The target is the ascorbate-specific PTS system EIIA component from Bacillota.

Target sequence: MFKELIDKGLVSFYDGFDDWRDSITASCQPMLEKGIIDQGYIDSIFACIAKYGPYIVLAPNIAMPHSTESGDDVHGTEVGFMRVAKPVHFEKGNPDKDARIFFVLASINHDAHMKQMMQLATILADKDIVNALIDAKNNNDLIEIDKKYNLSTWE

Starting minibinder: NEEEEKEELRKEIKRLVAQYERAAKEAKELIRRAIERGESEEVIAHFIFLGGLTLAIQAKEIIQIIRKL

This is the structural model for those sequences.
Amino acid sequence: MFKELIDKGLVSFYDGFDDWRDSITASCQPMLEKGIIDQGYIDSIFACIAKYGPYIVLAPNIAMPHSTESGDDVHGTEVGFMRVAKPVHFEKGNPDKDARIFFVLASINHDAHMKQMMQLATILADKDIVNALIDAKNNNDLIEIDKKYNLSTWE
Amino acid sequence: NEEEEKEELRKEIKRLVAQYERAAKEAKELIRRAIERGESEEVIAHFIFLGGLTLAIQAKEIIQIIRKL
Repeated sequence: MFKELIDKGLVSFYDGFDDWRDSITASCQPMLEKGIIDQGYIDSIFACIAKYGPYIVLAPNIAMPHSTESGDDVHGTEVGFMRVAKPVHFEKGNPDKDARIFFVLASINHDAHMKQMMQLATILADKDIVNALIDAKNNNDLIEIDKKYNLSTWE
Repeated sequence: NEEEEKEELRKEIKRLVAQYERAAKEAKELIRRAIERGESEEVIAHFIFLGGLTLAIQAKEIIQIIRKL
């Protein structure tokens, strides 16, 4: 699983972000540089958060940056991964909205988007896998997580 | 001792259930607000699905701790 993301150049590691907006921008950067998304997609994520709050934080430690709609700003269906050593705070005084691992979702349509989220649910529902990802410091750690938990390829 | 460890697990379960309850309330509010704002079917369906996924992820954490009792 993560070996494929690494091979595609869709994995990144950071120490921390004082401003959560920078964490979203950084998480999207590999896809932006590869032309998978345009800046308009990142802007739509910010617009959705301005409207609805940090809906992208699913559980403590876990964020999935994505827009609520597909659009002309997405040119491929891909998942990106970012791990941050220090928690990123999306809502002051609310640890429910802290994140350390980020799964960026880009999809060309709504059905592909829901499929990505369903595929992630197996990983994100396993606390042992999530804790291992939080502790991952480099690409080799992610490859070892693939092996340890027998993680399959993306569908 | 074993009984002290189980009491700490029960406290953690209570904390995680409260967290789950807050997530459920947020999910319901997002769906309601999306409907009230006249969002598209795609946006409303997205929040319904995201709420279910969020709650499933958090419920699994609670279940993993219950299995340690």

All structures and binding outcomes here are computed predictions, not measurements.

## Candidate 1

Binder E61 forms a salt bridge with target K127. Does E to R at position 61 strengthen, weaken or preserve binding?

Prediction: It roughly preserves it, and the parent sequence stays. Arginine hydrogen-bonds to the target's L124 backbone and touches A125, perhaps offsetting the lost bridge.

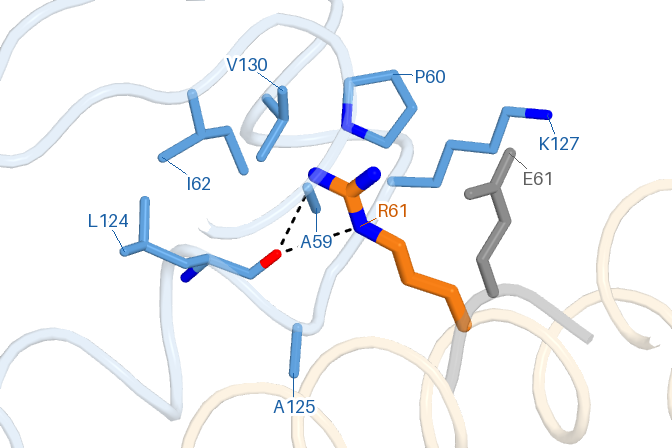
E to R at position 61 (old side chain gray, new orange) beside target L124, A125 and K127 (blue). Only one of the repeated predictions is pictured each time, with dashes for its possible hydrogen bonds; a bond that most other predictions lack is treated as absent in the text.

## Candidate 2

Binder L50 touches target Y55, L58 and H66; binder I57 touches target L124. With L to G at position 50 and I to L at 57, does binding match, exceed or trail the parent sequence's?

Prediction: It trails far behind. No reliable bound arrangement emerges. Glycine may leave a cavity and loosen the helix, but neither replacement is tested alone.

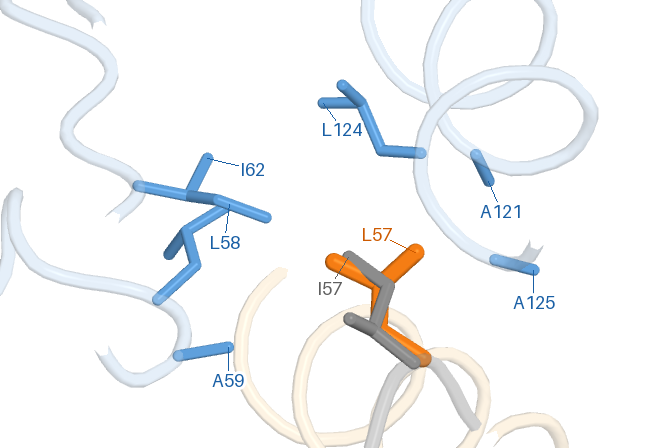
I to L at position 57, near target L58 and L124.

## Candidate 3

Binder L30 rests against target Y52. Would you expect better or worse binding from L to V at position 30?

Prediction: Better, and this becomes the parent sequence. Valine still meets target Y52. Its smaller size may fit more comfortably, though the contacts do not explain the gain.

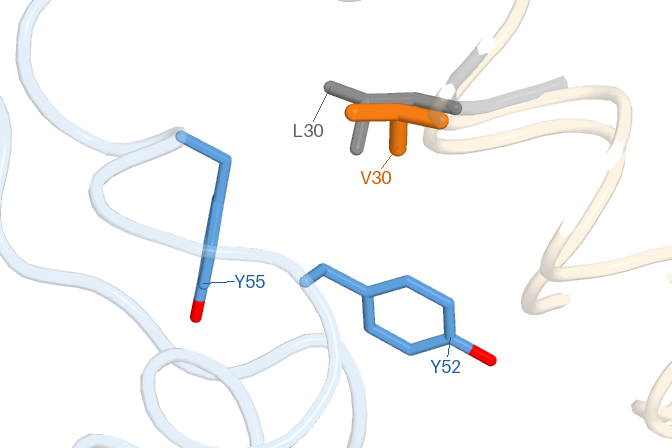
L to V at position 30, beside target Y52 and Y55.

## Candidate 4

Binder R22 and E61 pair with target D96 and K127; binder Q58 and Q64 hydrogen-bond to the target backbone. Do R to Y at position 22, Q to I at 58, E to R at 61 and Q to H at 64 make a poorer binder?

Prediction: Yes, much poorer. All those interactions disappear. Since binder R61 is tolerated alone, the other polar losses probably matter more.

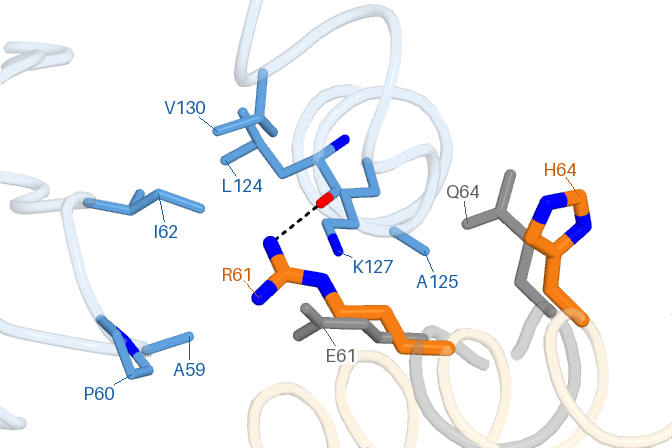
E to R at position 61 and Q to H at 64, near target L124 and K127.

## Candidate 5

Binder Q19 touches target P60, and binder F49 lies against target M114, M117 and M118. What is your estimate for Q to D at position 19 with F to L at 49?

Prediction: Binding weakens greatly. Leucine reaches only target M114, and aspartate sits near target D96. Reduced packing and charge repulsion may both contribute.

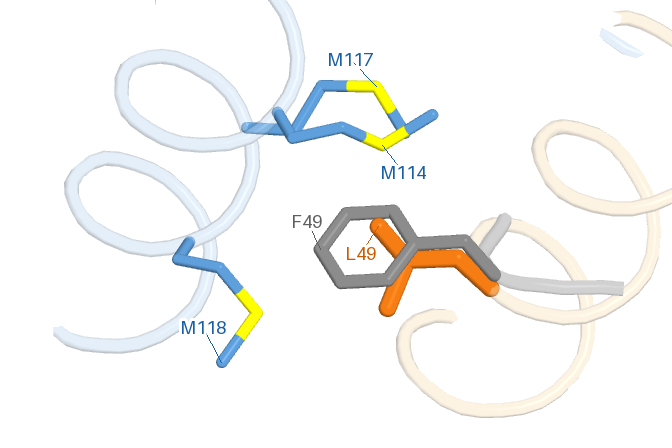
F to L at position 49, beside target M114, M117 and M118.

## Candidate 6

Binder E42 and H46 hydrogen-bond to target H110 and H66, respectively. Is binding retained with E to L at position 42 and H to Q at 46?

Prediction: It falls short. Leucine touches target H110 without a hydrogen bond. Glutamine bonds to target H113 and the T68 backbone but leaves H66 and M117, possibly a poor exchange.

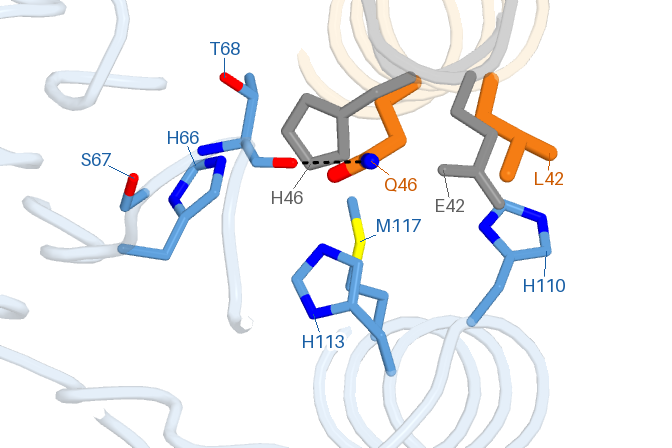
E to L at position 42 and H to Q at 46, near target H66 and H110.

## Candidate 7

Binder R33 and Q58 hydrogen-bond to the backbones of target K51 and L58. Is binding better or worse with R to L at position 33 and Q to M at 58?

Prediction: About the same, so the parent sequence stays. Leucine touches target Y52 and methionine target P60. New hydrogen bonds from binder Q19 and R37 may compensate for those lost.

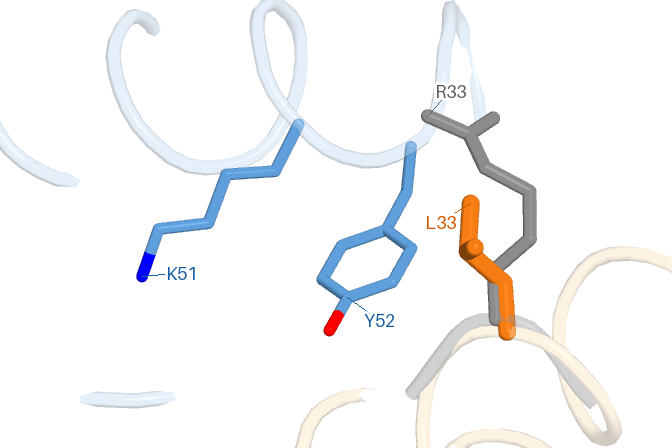
R to L at position 33, beside target K51 and Y52.

## Candidate 8

Return to binder E42 and H46, partners of target H110 and H66. Do E to Q at position 42 and H to S at 46 make a poorer binder?

Prediction: Yes, poorer. Glutamine only grazes the target, and serine keeps just target T68. Losing the bonds to the target's histidines is a plausible cause.

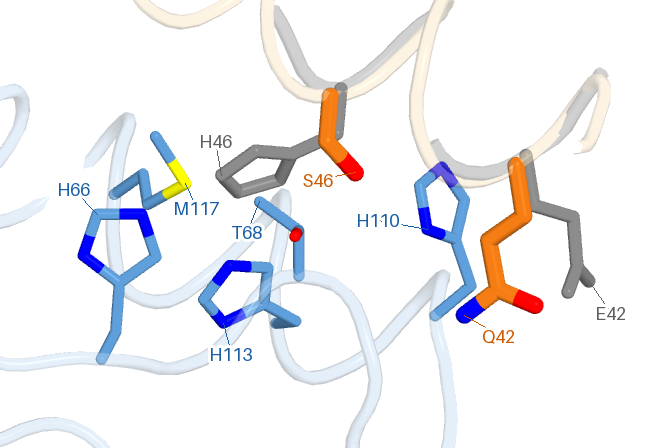
E to Q at position 42 and H to S at 46, near target H66, T68 and H110.

## Candidate 9

Binder A34 and E39 touch target Y52, binder T54 meets target L58, and binder I57 meets target A121 and L124. Do A to T at position 34, E to D at 39, T to V at 54 and I to F at 57 strengthen, weaken or preserve binding?

Prediction: They weaken it sharply. Phenylalanine reaches target A59, I62, L124 and A125, but binder R33, R37 and D39 do not pack against target Y52. Added bulk may shift the binder, though no replacement is isolated.

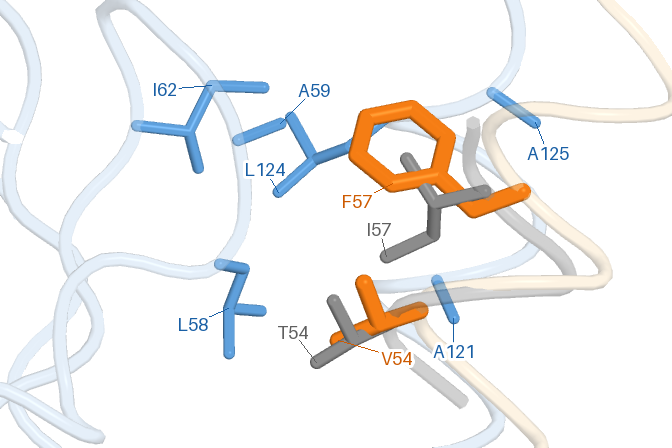
T to V at position 54 and I to F at 57, near target L58 and L124.

## Candidate 10

Binder V30 touches target Y52. Does V to F at position 30 match, exceed or trail the parent sequence?

Prediction: It trails. The ring contacts target Y52 and Y55, while binder V43 loses target T68. With valine also ahead of leucine, this spot seems to prefer less bulk.

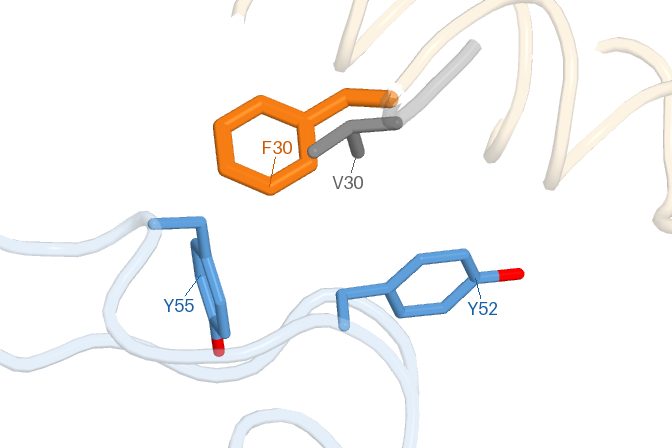
V to F at position 30, beside target Y52 and Y55.

## Candidate 11

Binder T54 touches target L58; binder A56 has no consistent partner. Is binding better or worse with T to I at position 54 and A to F at 56?

Prediction: Better, and both enter the parent sequence. Isoleucine keeps target L58, and phenylalanine reaches target A121 and A125. Either could help by burying nonpolar surface.

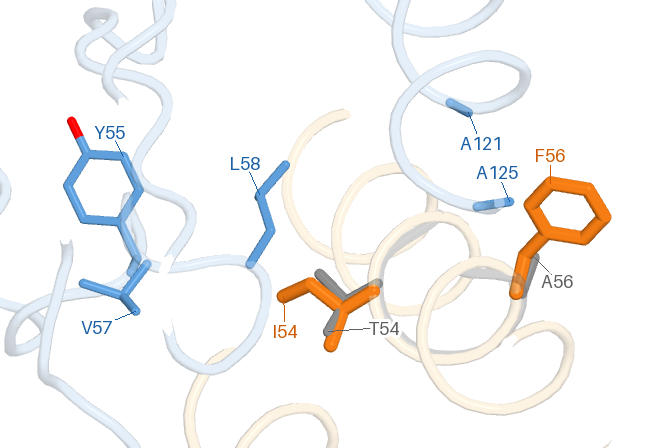
T to I at position 54 and A to F at 56, near target L58, A121 and A125.

## Candidate 12

Binder E42 grazes target H110, binder F47 meets target Y52, Y55 and T68, and binder Q58 and Q64 bond to the target backbone. Do E to D at position 42, F to H at 47, Q to Y at 58 and Q to I at 64 make a poorer binder?

Prediction: Yes, far poorer. Histidine keeps phenylalanine's neighbors but is more polar, and both glutamines' hydrogen bonds vanish. Either effect could be costly.

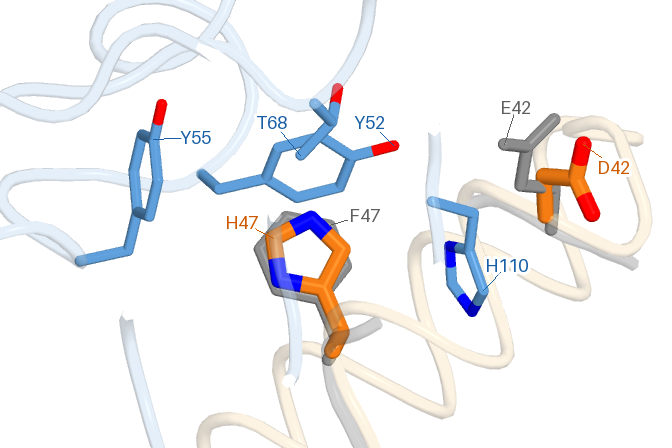
E to D at position 42 and F to H at 47, near target Y52, Y55 and H110.

## Candidate 13

Binder R33 bonds to the target's K51 backbone; binder H46 sits among target H66, T68, H113 and M117. What is your estimate for R to S at position 33 with H to Y at 46?

Prediction: Binding weakens. Serine loses the backbone bond, and tyrosine still bonds to target H66 but loses H113. As candidate 7 tolerates losing that arginine, the larger ring seems the likelier cause.

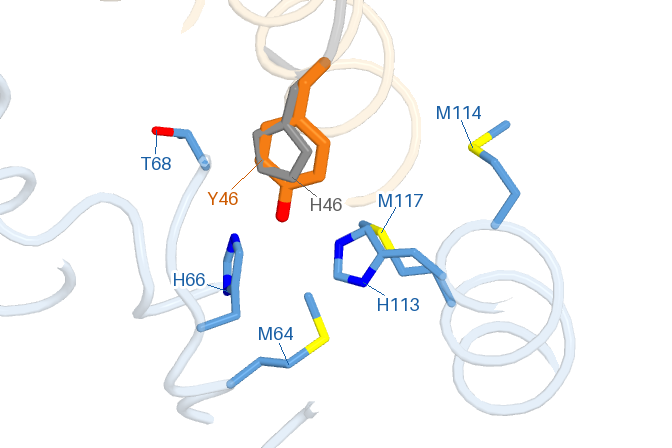
H to Y at position 46, among target H66, H113 and M117.

## Candidate 14

Binder E26, A34, I57 and Q64 contact target K97, Y52, L124 and D126, respectively. Is binding retained with E to W at position 26, A to I at 34, I to Y at 57 and Q to R at 64?

Prediction: It falls far short. The binder cannot be placed with confidence, so crowding and a lost salt bridge are only guesses.

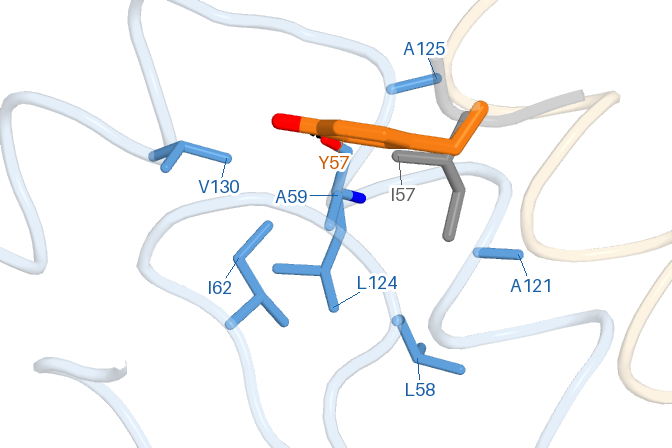
I to Y at position 57, near target L58, A121 and L124.

## Candidate 15

Binder R33 and E39 engage target K51 and Y52, binder F49 covers the target's methionines, and binder Q64 bonds to target D126 and K127. Is binding better or worse with R to P at position 33, E to D at 39, F to D at 49 and Q to R at 64?

Prediction: Much worse. Binder D49 keeps only target M114, and proline makes no lasting contact. Charge on a nonpolar patch and a disturbed helix are plausible causes.

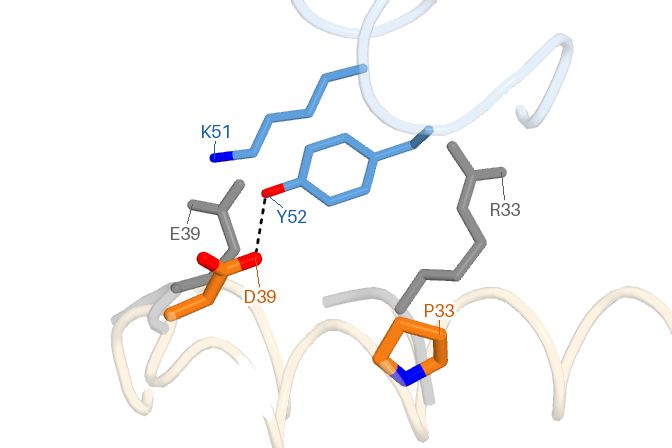
R to P at position 33 and E to D at 39, beside target K51 and Y52.

## Candidate 16

Binder E21 and A23 lack stable target contacts; binder R33 meets target K51 and Y52, and binder K60 target A125. Do E to K at position 21, A to F at 23, R to K at 33 and K to N at 60 make a poorer binder?

Prediction: No, a better one, and all are kept. Phenylalanine settles against target L58, A59, P60 and D96, while the others add no contacts. That packing may explain the gain, but it is not tested alone.

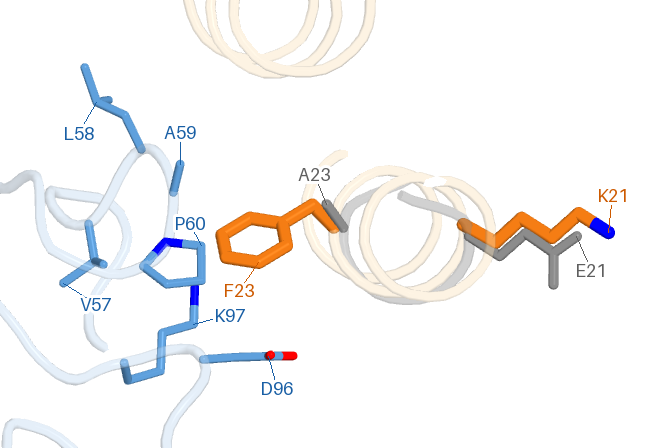
E to K at position 21 and A to F at 23, with target L58, P60 and D96.

## What the predictions favor

Candidate 16 is the best overall, with far better predicted binding than the start.

Final sequence: NEEEEKEELRKEIKRLVAQYKRFAKEAKEVIRKAIERGESEEVIAHFIFLGGLILFIQANEIIQIIRKL

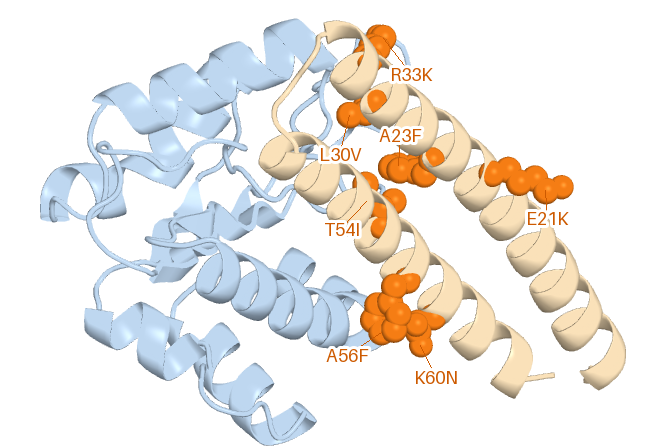
The final complex, with the target pale blue, the binder pale orange and replaced side chains as orange spheres.

The predictions favor a nonpolar core: binder F47 and L50 against the target's tyrosines, binder F49 and L53 on its methionine patch, binder F23, I54 and I57 around target L58, and binder F56 on target A121. Compact valine suits binder position 30.

Among polar contacts, they favor keeping binder H46 against target H66, glutamines at binder 58 and 64 for backbone hydrogen bonds, and binder R22 and E26 opposite target D96 and K97. Binder positions 33 and 61 appear more tolerant.

They disfavor a large ring at binder position 30 and, on evidence from combined replacements only, glycine or proline in the helices, smaller or charged residues at 49, aromatics at 57, and giving up histidine at 46.